An aspartate in an exposed loop stood out at the binding site, an acidic side chain among methionines, leucines and a proline. It belonged to the target, a copper-binding protein from an unclassified Limnohabitans, and the binder set against it was a nanobody of 112 residues. All structures and outcomes described here were computed, and none was measured in an experiment.

Target sequence: MVKFLKPMLSVLVLCGGLSCGMTGMAQTAPQTPQTRSSAAAFTEAEVKKVDLSTGKVTLRHGEIKSLDMPPMTMVFTVKDKSLLQGVVAGDQVRFVVVSENGKLVITELVK

Starting nanobody: EVQLVESGGGLVQAGGSLRLSCVASGISASLRRAAWYRQPPGNERDWVATITKIMIMYADSVKGRFTVSRDNAKNTLYLQMNSLEPEDTATYYCWDSTTKIWGQGTLVTVSS

Structure prediction before any mutation:
Amino acid sequence: MVKFLKPMLSVLVLCGGLSCGMTGMAQTAPQTPQTRSSAAAFTEAEVKKVDLSTGKVTLRHGEIKSLDMPPMTMVFTVKDKSLLQGVVAGDQVRFVVVSENGKLVITELVK
Amino acid sequence: EVQLVESGGGLVQAGGSLRLSCVASGISASLRRAAWYRQPPGNERDWVATITKIMIMYADSVKGRFTVSRDNAKNTLYLQMNSLEPEDTATYYCWDSTTKIWGQGTLVTVSS
Repeated sequence: MVKFLKPMLSVLVLCGGLSCGMTGMAQTAPQTPQTRSSAAAFTEAEVKKVDLSTGKVTLRHGEIKSLDMPPMTMVFTVKDKSLLQGVVAGDQVRFVVVSENGKLVITELVK
Repeated sequence: EVQLVESGGGLVQAGGSLRLSCVASGISASLRRAAWYRQPPGNERDWVATITKIMIMYADSVKGRFTVSRDNAKNTLYLQMNSLEPEDTATYYCWDSTTKIWGQGTLVTVSS
């Protein structure tokens, strides 16, 4: 009786041949919720820096039409330091700024 | 074509004075609503002063030291800078809000 068969178990790992290489540019449409309220003159901005101890925030802001101010990055003082709670660099915010005796003061700032 | 050309920059010692000019040229240039901005080396552009028909405003850091004026006959905006400090070192830009045009800038260097 013949006794030779120890099977060599070569386990070939099945290469899963489903390479869908590249799908899908994710459509990154900016979704801006349309608001019909214009009770306040908000300006869009990106927060660049927050200094809670002095009540100052550096914003990269859009045009401020009421002040004839172009889009730019500058430092603002907030009316109340509580406006900066929970605000960090990189946040997208909306704010209201007013001119008081030649000073620019943020009166509202929201995410 | 509308252009704003700043001039009058240079090297000055701390405590010194400079007068910057911004000349507007082109059909629509007016400088009636205009401003000065500055960009310190390696920093963001900052507001310096604004002039409108009814008011002049200054940033706190320059108030009492800088004066904006305008010569309508020459279509020229001026910035008189007195008591200069090293922190005033920047490229200074003129802005016309009617045409929404920037000038090319003039460098001011204040040595200590």

Numbering ran sequentially along each chain, with no antibody scheme, which made that aspartate D68. In the starting model it formed a salt bridge with binder R33, while target E63 paired with binder K100. Much of the remaining contact came from the nanobody's framework, outside its complementarity-determining regions (CDRs). Binder Y37 lay against target P70 and M72, and binder W47 against target M69, M74 and L104. Each variant was compared with the reference, the best design up to that point, beginning with the starting nanobody.

## Variant 1: R33K

Binder R33, the CDR1 partner of target D68, became lysine. Computed binding held about level, and the reference stayed. K33 formed the same salt bridge, suggesting that an amine could supply the positive charge as well as arginine's guanidinium group.

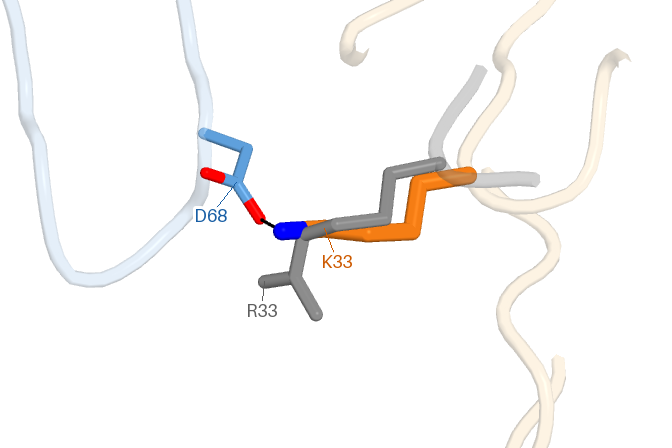
R33K beside target D68, with the old side chain in gray, the new one in orange and the target in blue. Each close-up shows one of several predicted models, with close polar atoms joined by dashes; some don't hold up in repeat predictions, and the text doesn't count them.

## Variant 2: R33Q

Glutamine replaced the same arginine opposite target D68. The variant ranked worse, and the nanobody could not be placed reliably on the target. Glutamine offers hydrogen bonds but no charge, so the contrast with lysine pointed to charge as the useful property.

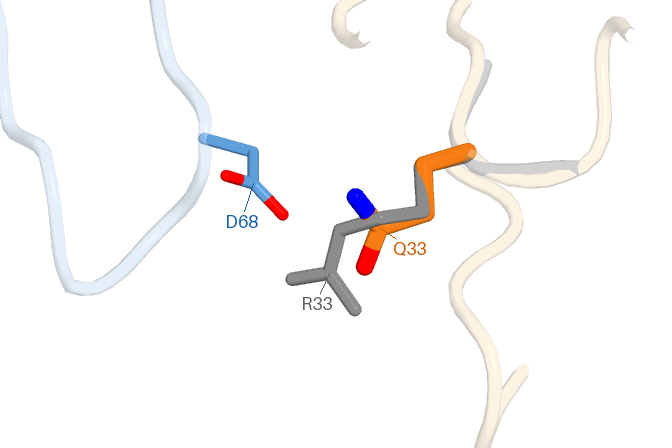
R33Q near target D68, overlaid on the reference pose.

## Variant 3: R33K/K100Y

Lysine again replaced binder R33 at target D68, while K100 in CDR3, the partner of target E63, became tyrosine. Computed binding went down, with no dependable pose. Since R33K alone had been tolerated, the likelier cause was K100Y, which removed the charge facing E63.

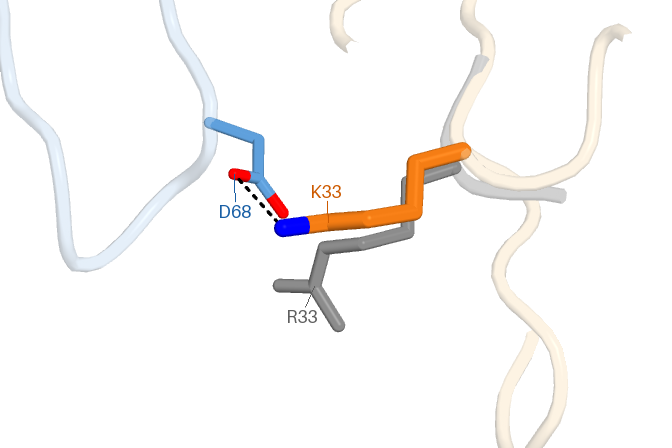
The R33K change with target D68.

## Variant 4: A29S

Binder A29, a CDR1 residue without consistent target contact, became serine. The ranking was essentially unchanged, and the change was not kept. Serine found no partner either, so its hydroxyl probably added little.

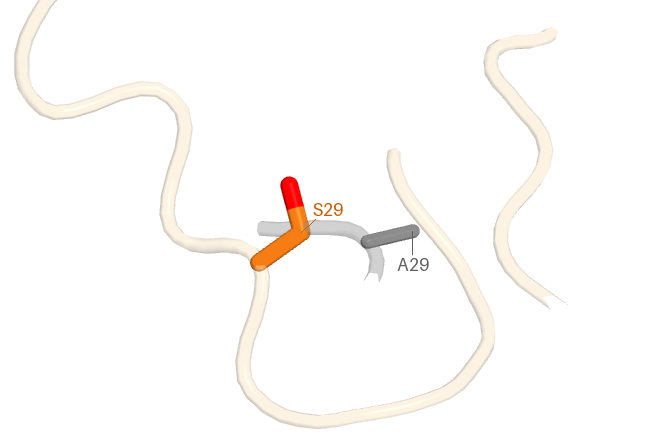
A29S, with no target residue close enough to draw.

## Variant 5: R33L/S97N

Both changes involved neighbors of target D68: binder R33 formed the salt bridge, and S97 in CDR3 rested against the aspartate. This pair ranked worse and left the binding mode uncertain. Leucine's lack of charge was a plausible reason, although asparagine may have contributed.

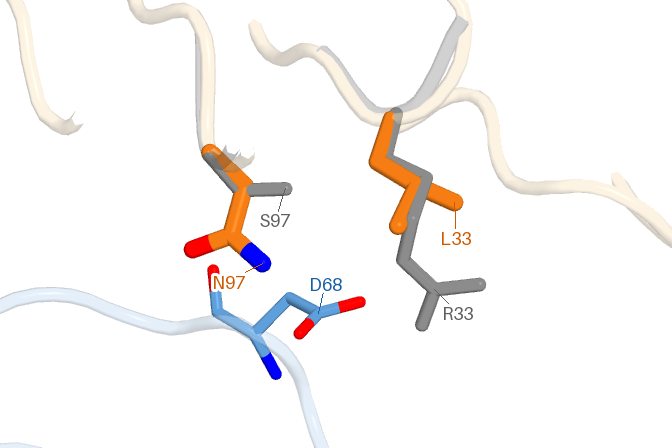
S97N and R33L around target D68, overlaid on the reference pose.

## Variant 6: M57R/T99S

Binder M57 in CDR2, which grazed target S99, became arginine. Binder T99 in CDR3, which had no regular contact, became serine. Computed binding went up, and both changes entered the reference.

R57 hydrogen-bonded to the backbone of target L67, while the new serine remained without a partner. Elsewhere, binder D60 gained a backbone-to-backbone hydrogen bond with target G102, and binder S97 eased away from D68. Arginine's long reach and hydrogen-bond donors offered a reasonable explanation, but this variant did not separate the two changes.

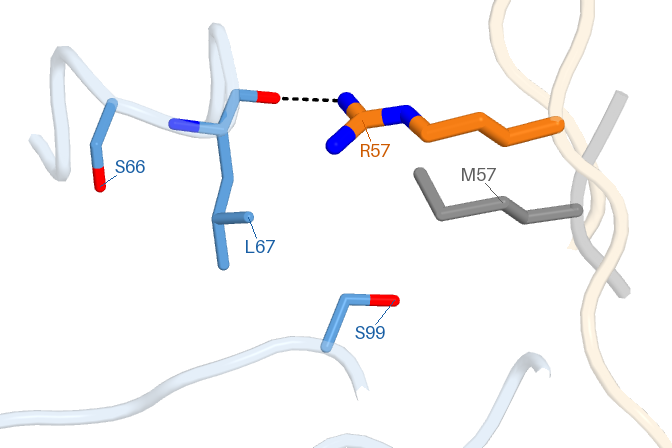
M57R with target S66, L67 and S99.

## Variant 7: R33Y/A59Q

Tyrosine replaced binder R33 at target D68, and glutamine replaced A59, a CDR2 residue that just brushed target G102. The result ranked worse, without a trustworthy pose. Either the lost charge or the larger side chain at 59 could have been responsible.

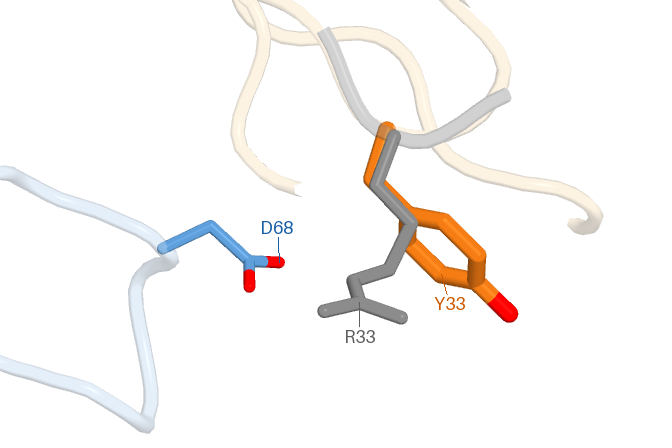
The R33Y change with target D68.

## Variant 8: M55K

Binder M55 in CDR2, which made no lasting contact with the target, became lysine. Computed binding went up sharply, and this variant became the reference. K55 made no lasting contact either, so the contacts did not explain the gain. Removing an exposed hydrophobic group or adding positive charge might have helped, but both ideas were conjecture.

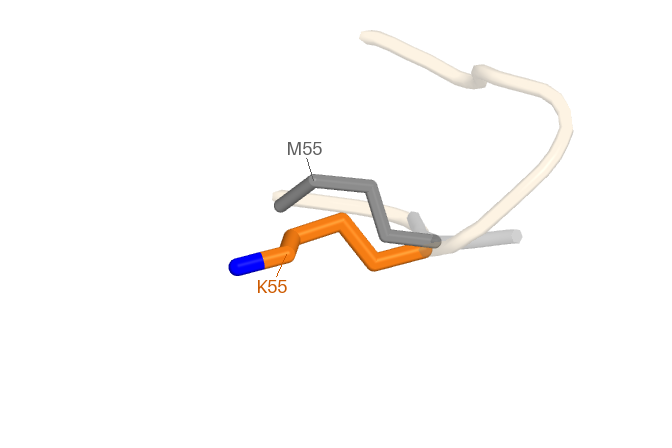
M55K, with no target residue near enough to show.

## Variant 9: R33S/S97G

Binder R33, salt-bridged to target D68, became serine, and binder S97, now only skimming D68, became glycine. The variant ranked far worse and had no well-defined placement. Loss of the charge pair was again a likely factor, and glycine may also have loosened CDR3.

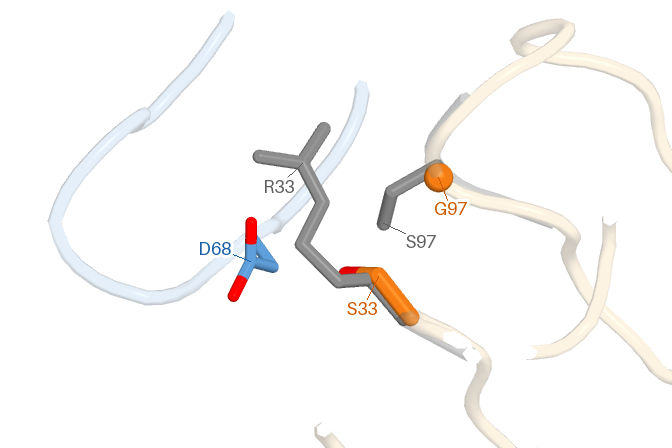
R33S and S97G near target D68, overlaid on the reference pose.

## Variant 10: R33E/A59L

Glutamate replaced binder R33 opposite target D68, and leucine replaced binder A59 at the edge of target G102. Computed binding went down steeply, and the pose shifted.

E33 only grazed target M72, while L59 settled against target G102 and K103. Framework contacts present in the reference disappeared: binder Y37 with target M69, binder E44 with target T58, and binder W47 with target G102. Repulsion between E33 and D68, crowding by leucine, or both may have displaced the nanobody. A new local contact was thus no guarantee of a better interface.

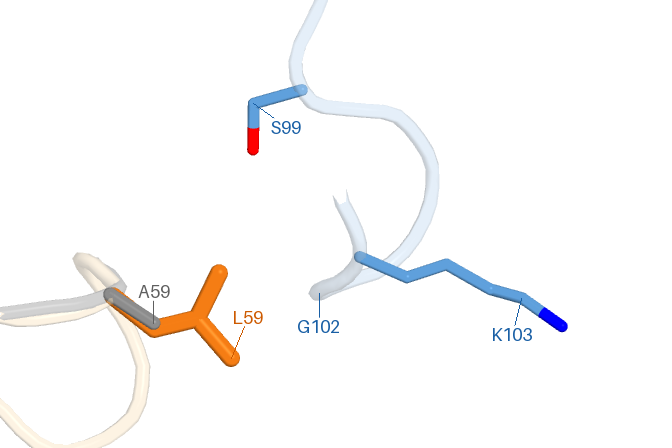
A59L with target S99, G102 and K103, the reference binder overlaid on the new pose.

## Variant 11: A29S/R57M

Binder A29, still without a partner, became serine. Binder R57, which in this reference lightly touched target S66 and L67, returned to methionine. The pair ranked far worse, and neither new residue held a contact. A29S had been neutral earlier, so losing the arginine was the probable cause. Its charge near the acidic loop may have mattered more than its light contacts implied.

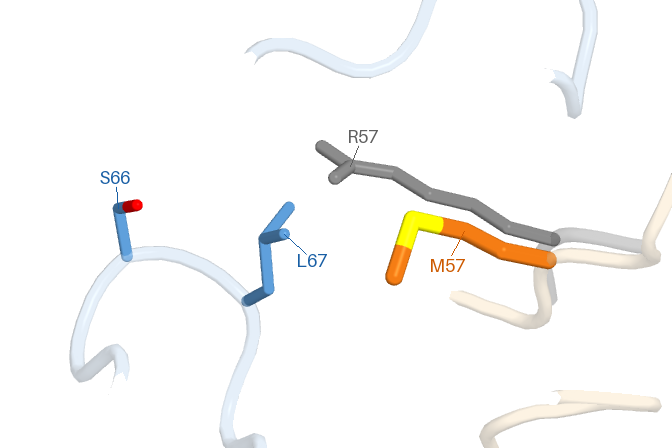
R57M with target S66 and L67.

## Variant 12: W95M

Binder W95 in CDR3, which lay against target P70, became methionine. Computed binding went down by a wide margin, and no reliable complex emerged. Proline rings stack well on aromatic faces, and a flexible methionine, though hydrophobic, probably could not replace that broad, flat surface.

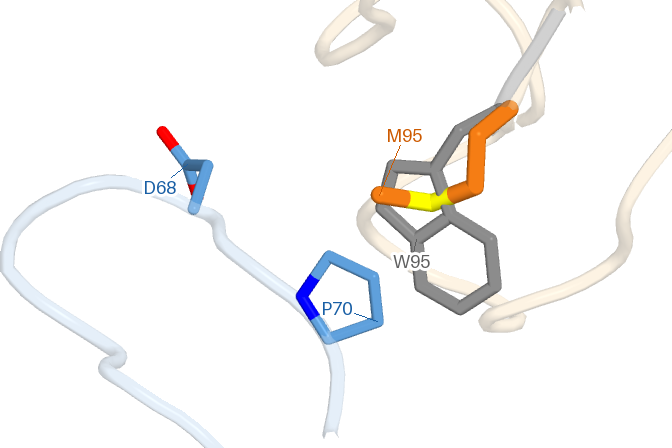
W95M with target D68 and P70, overlaid on the reference pose.

## Variant 13: A59V/S97N

Valine replaced binder A59 and asparagine replaced binder S97, which had made glancing contact with target G102 and D68, respectively. This combination ranked far worse, its pose unresolved. Branched valine may have fitted poorly beside G102, and asparagine offered D68 no charge, but their effects could not be separated.

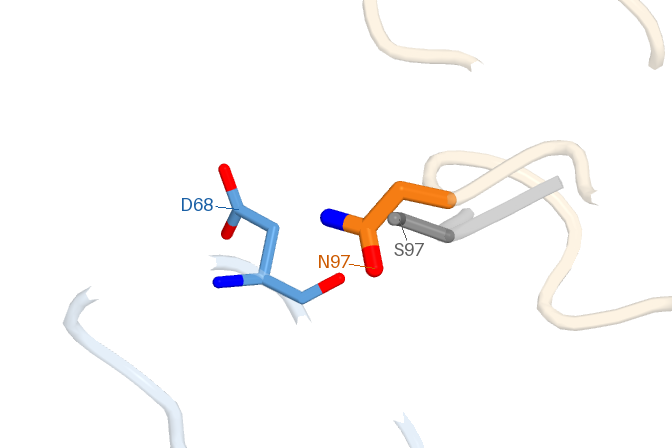
The S97N change with target D68.

## Variant 14: R57G/S97W

Binder R57, lightly touching target S66 and L67, became glycine, while binder S97, at the fringe of target D68, became tryptophan. Computed binding went down heavily, and the model settled on no clear arrangement. Removing R57 had appeared costly before, and a bulky ring beside D68 may have added to the penalty.

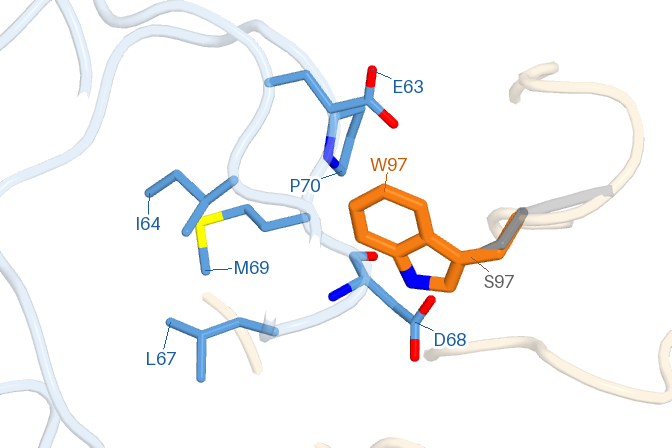
S97W overlaid on the reference pose, with target E63, I64, L67, D68, M69 and P70.

## Variant 15: S97Y

Binder S97, in faint contact with target D68, was changed on its own to tyrosine. The variant ranked far worse and could not be positioned with confidence. A rigid, uncharged ring apparently suited this spot beside the aspartate poorly.

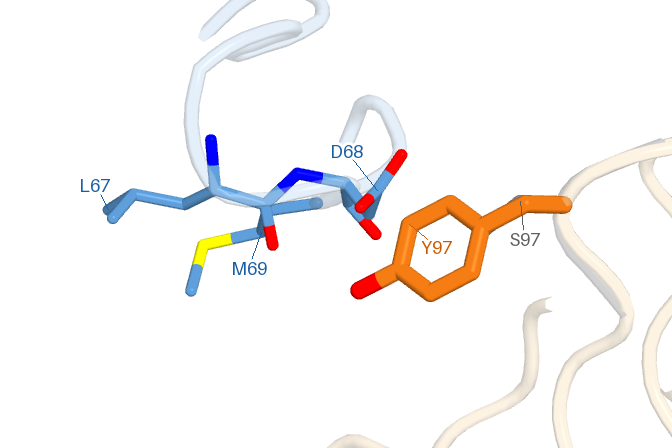
S97Y overlaid on the reference pose, with target L67, D68 and M69.

## Variant 16: S97R

The same serine at the edge of target D68 became arginine. This variant ranked better and took over as the reference.

R97 formed a salt bridge with D68, as did binder R57, and binder W47 made contact with target M69. Meanwhile, the bridges from binder R33 to D68 and from binder K100 to target E63 were lost. Size alone therefore seemed not to be the obstacle at 97: arginine is large, but it can bend and it complements a carboxylate. The aspartate kept positive partners, now supplied by different loops.

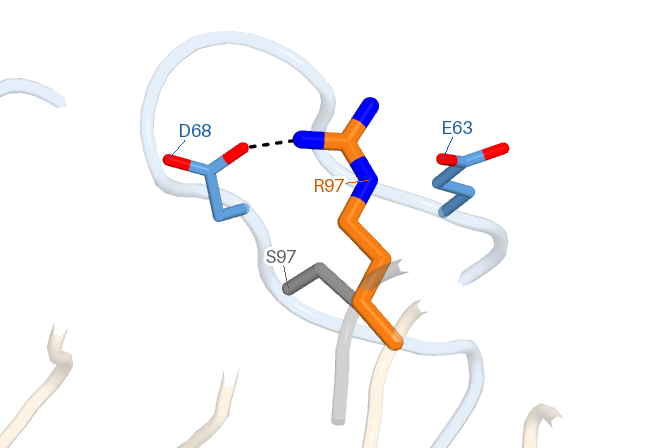
S97R with target E63 and D68.

## Variant 17: A59I

Binder A59, which only just reached target G102, became isoleucine. Computed binding went down greatly, with no credible pose. This change isolated position 59, where glutamine, leucine and valine had each appeared in pairs that ranked worse. Larger side chains may have obstructed the close approach that let neighboring binder D60 bond to the G102 backbone.

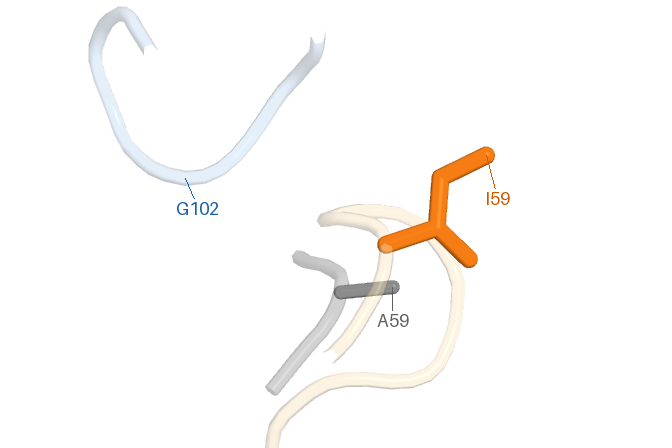
A59I with target G102.

## Variant 18: T98K

Binder T98 in CDR3, which had no stable target contact, became lysine. The ranking hardly moved, and the reference was retained. K98 found no partner, although binder R33 regained its salt bridge with target D68. With other arginines already serving that aspartate, the restored bridge perhaps added little.

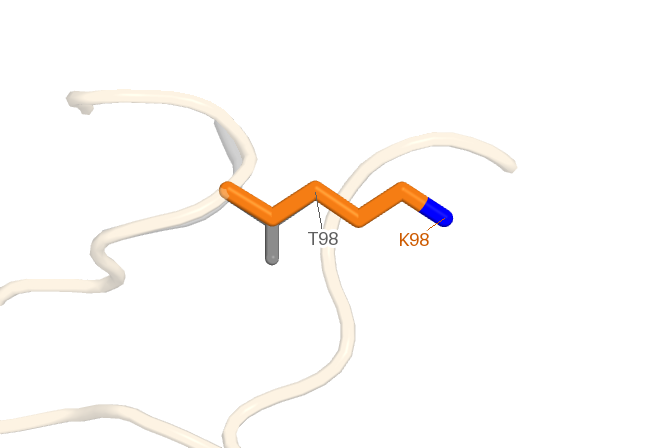
T98K, with no target residue within drawing distance.

## Variant 19: I54E

Glutamate replaced binder I54, a CDR2 residue with no persistent contact. Computed binding stayed about the same, and the change was not carried forward. E54 also made no steady contact, which probably explained why an acid was tolerated there.

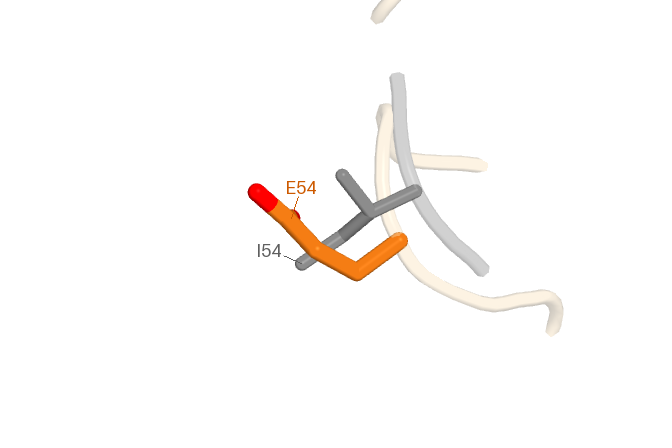
I54E, with no target residue close enough to appear.

## The final design

The best design was variant 16, carrying M55K/M57R/S97R/T99S. It ranked far better than the starting nanobody, and its interface was predicted with confidence.

Final sequence: EVQLVESGGGLVQAGGSLRLSCVASGISASLRRAAWYRQPPGNERDWVATITKIKIRYADSVKGRFTVSRDNAKNTLYLQMNSLEPEDTATYYCWDRTSKIWGQGTLVTVSS

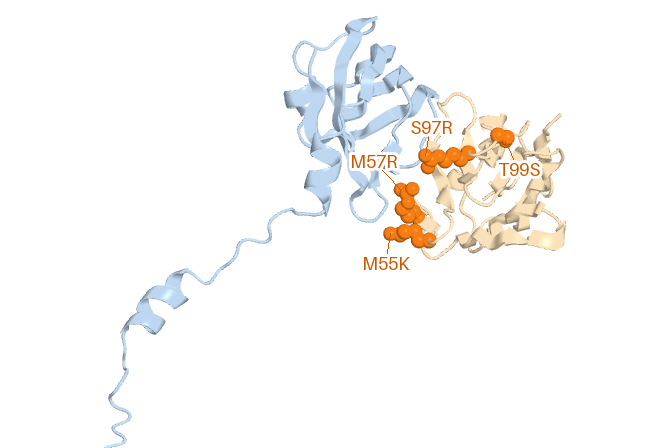
The whole final complex, with the target in pale blue, the binder in pale orange and side chains that differ from the start as orange spheres.

## What the predictions favored

The predictions favored positive charge around target D68. In the final design, binder R57 and R97 supplied it, and R57 also hydrogen-bonded to the backbone of target L67. Earlier, either arginine or lysine at binder position 33 had served. Lysine at binder position 55 was strongly favored over methionine, for reasons the contacts did not reveal.

The neighboring hydrophobic surface was matched by aromatic side chains. Binder Y37, W95 and W102 gathered around target P70, with Y37 also reaching M69 and M72, while binder W47 covered target M69, G102 and L104. Of these aromatics, only W95 was tested. Further framework contacts completed the interface: binder E44 lay on target T58, T73 and V75, binder R45 lay on target M72, and binder D60 and K63 hydrogen-bonded to target G102 and N101, respectively.

For predicted binding, the changes to avoid in the binder were enlarging A59, placing an aromatic ring at 97, and giving up W95 or, most likely, R57. Neutral or acidic residues at 33 also appeared only in variants that ranked worse, although all were tried before R97 was present. Overall, the models favored flexible, positively charged side chains at the aspartate, broad aromatic faces at the proline, and a small residue where the nanobody approached target G102.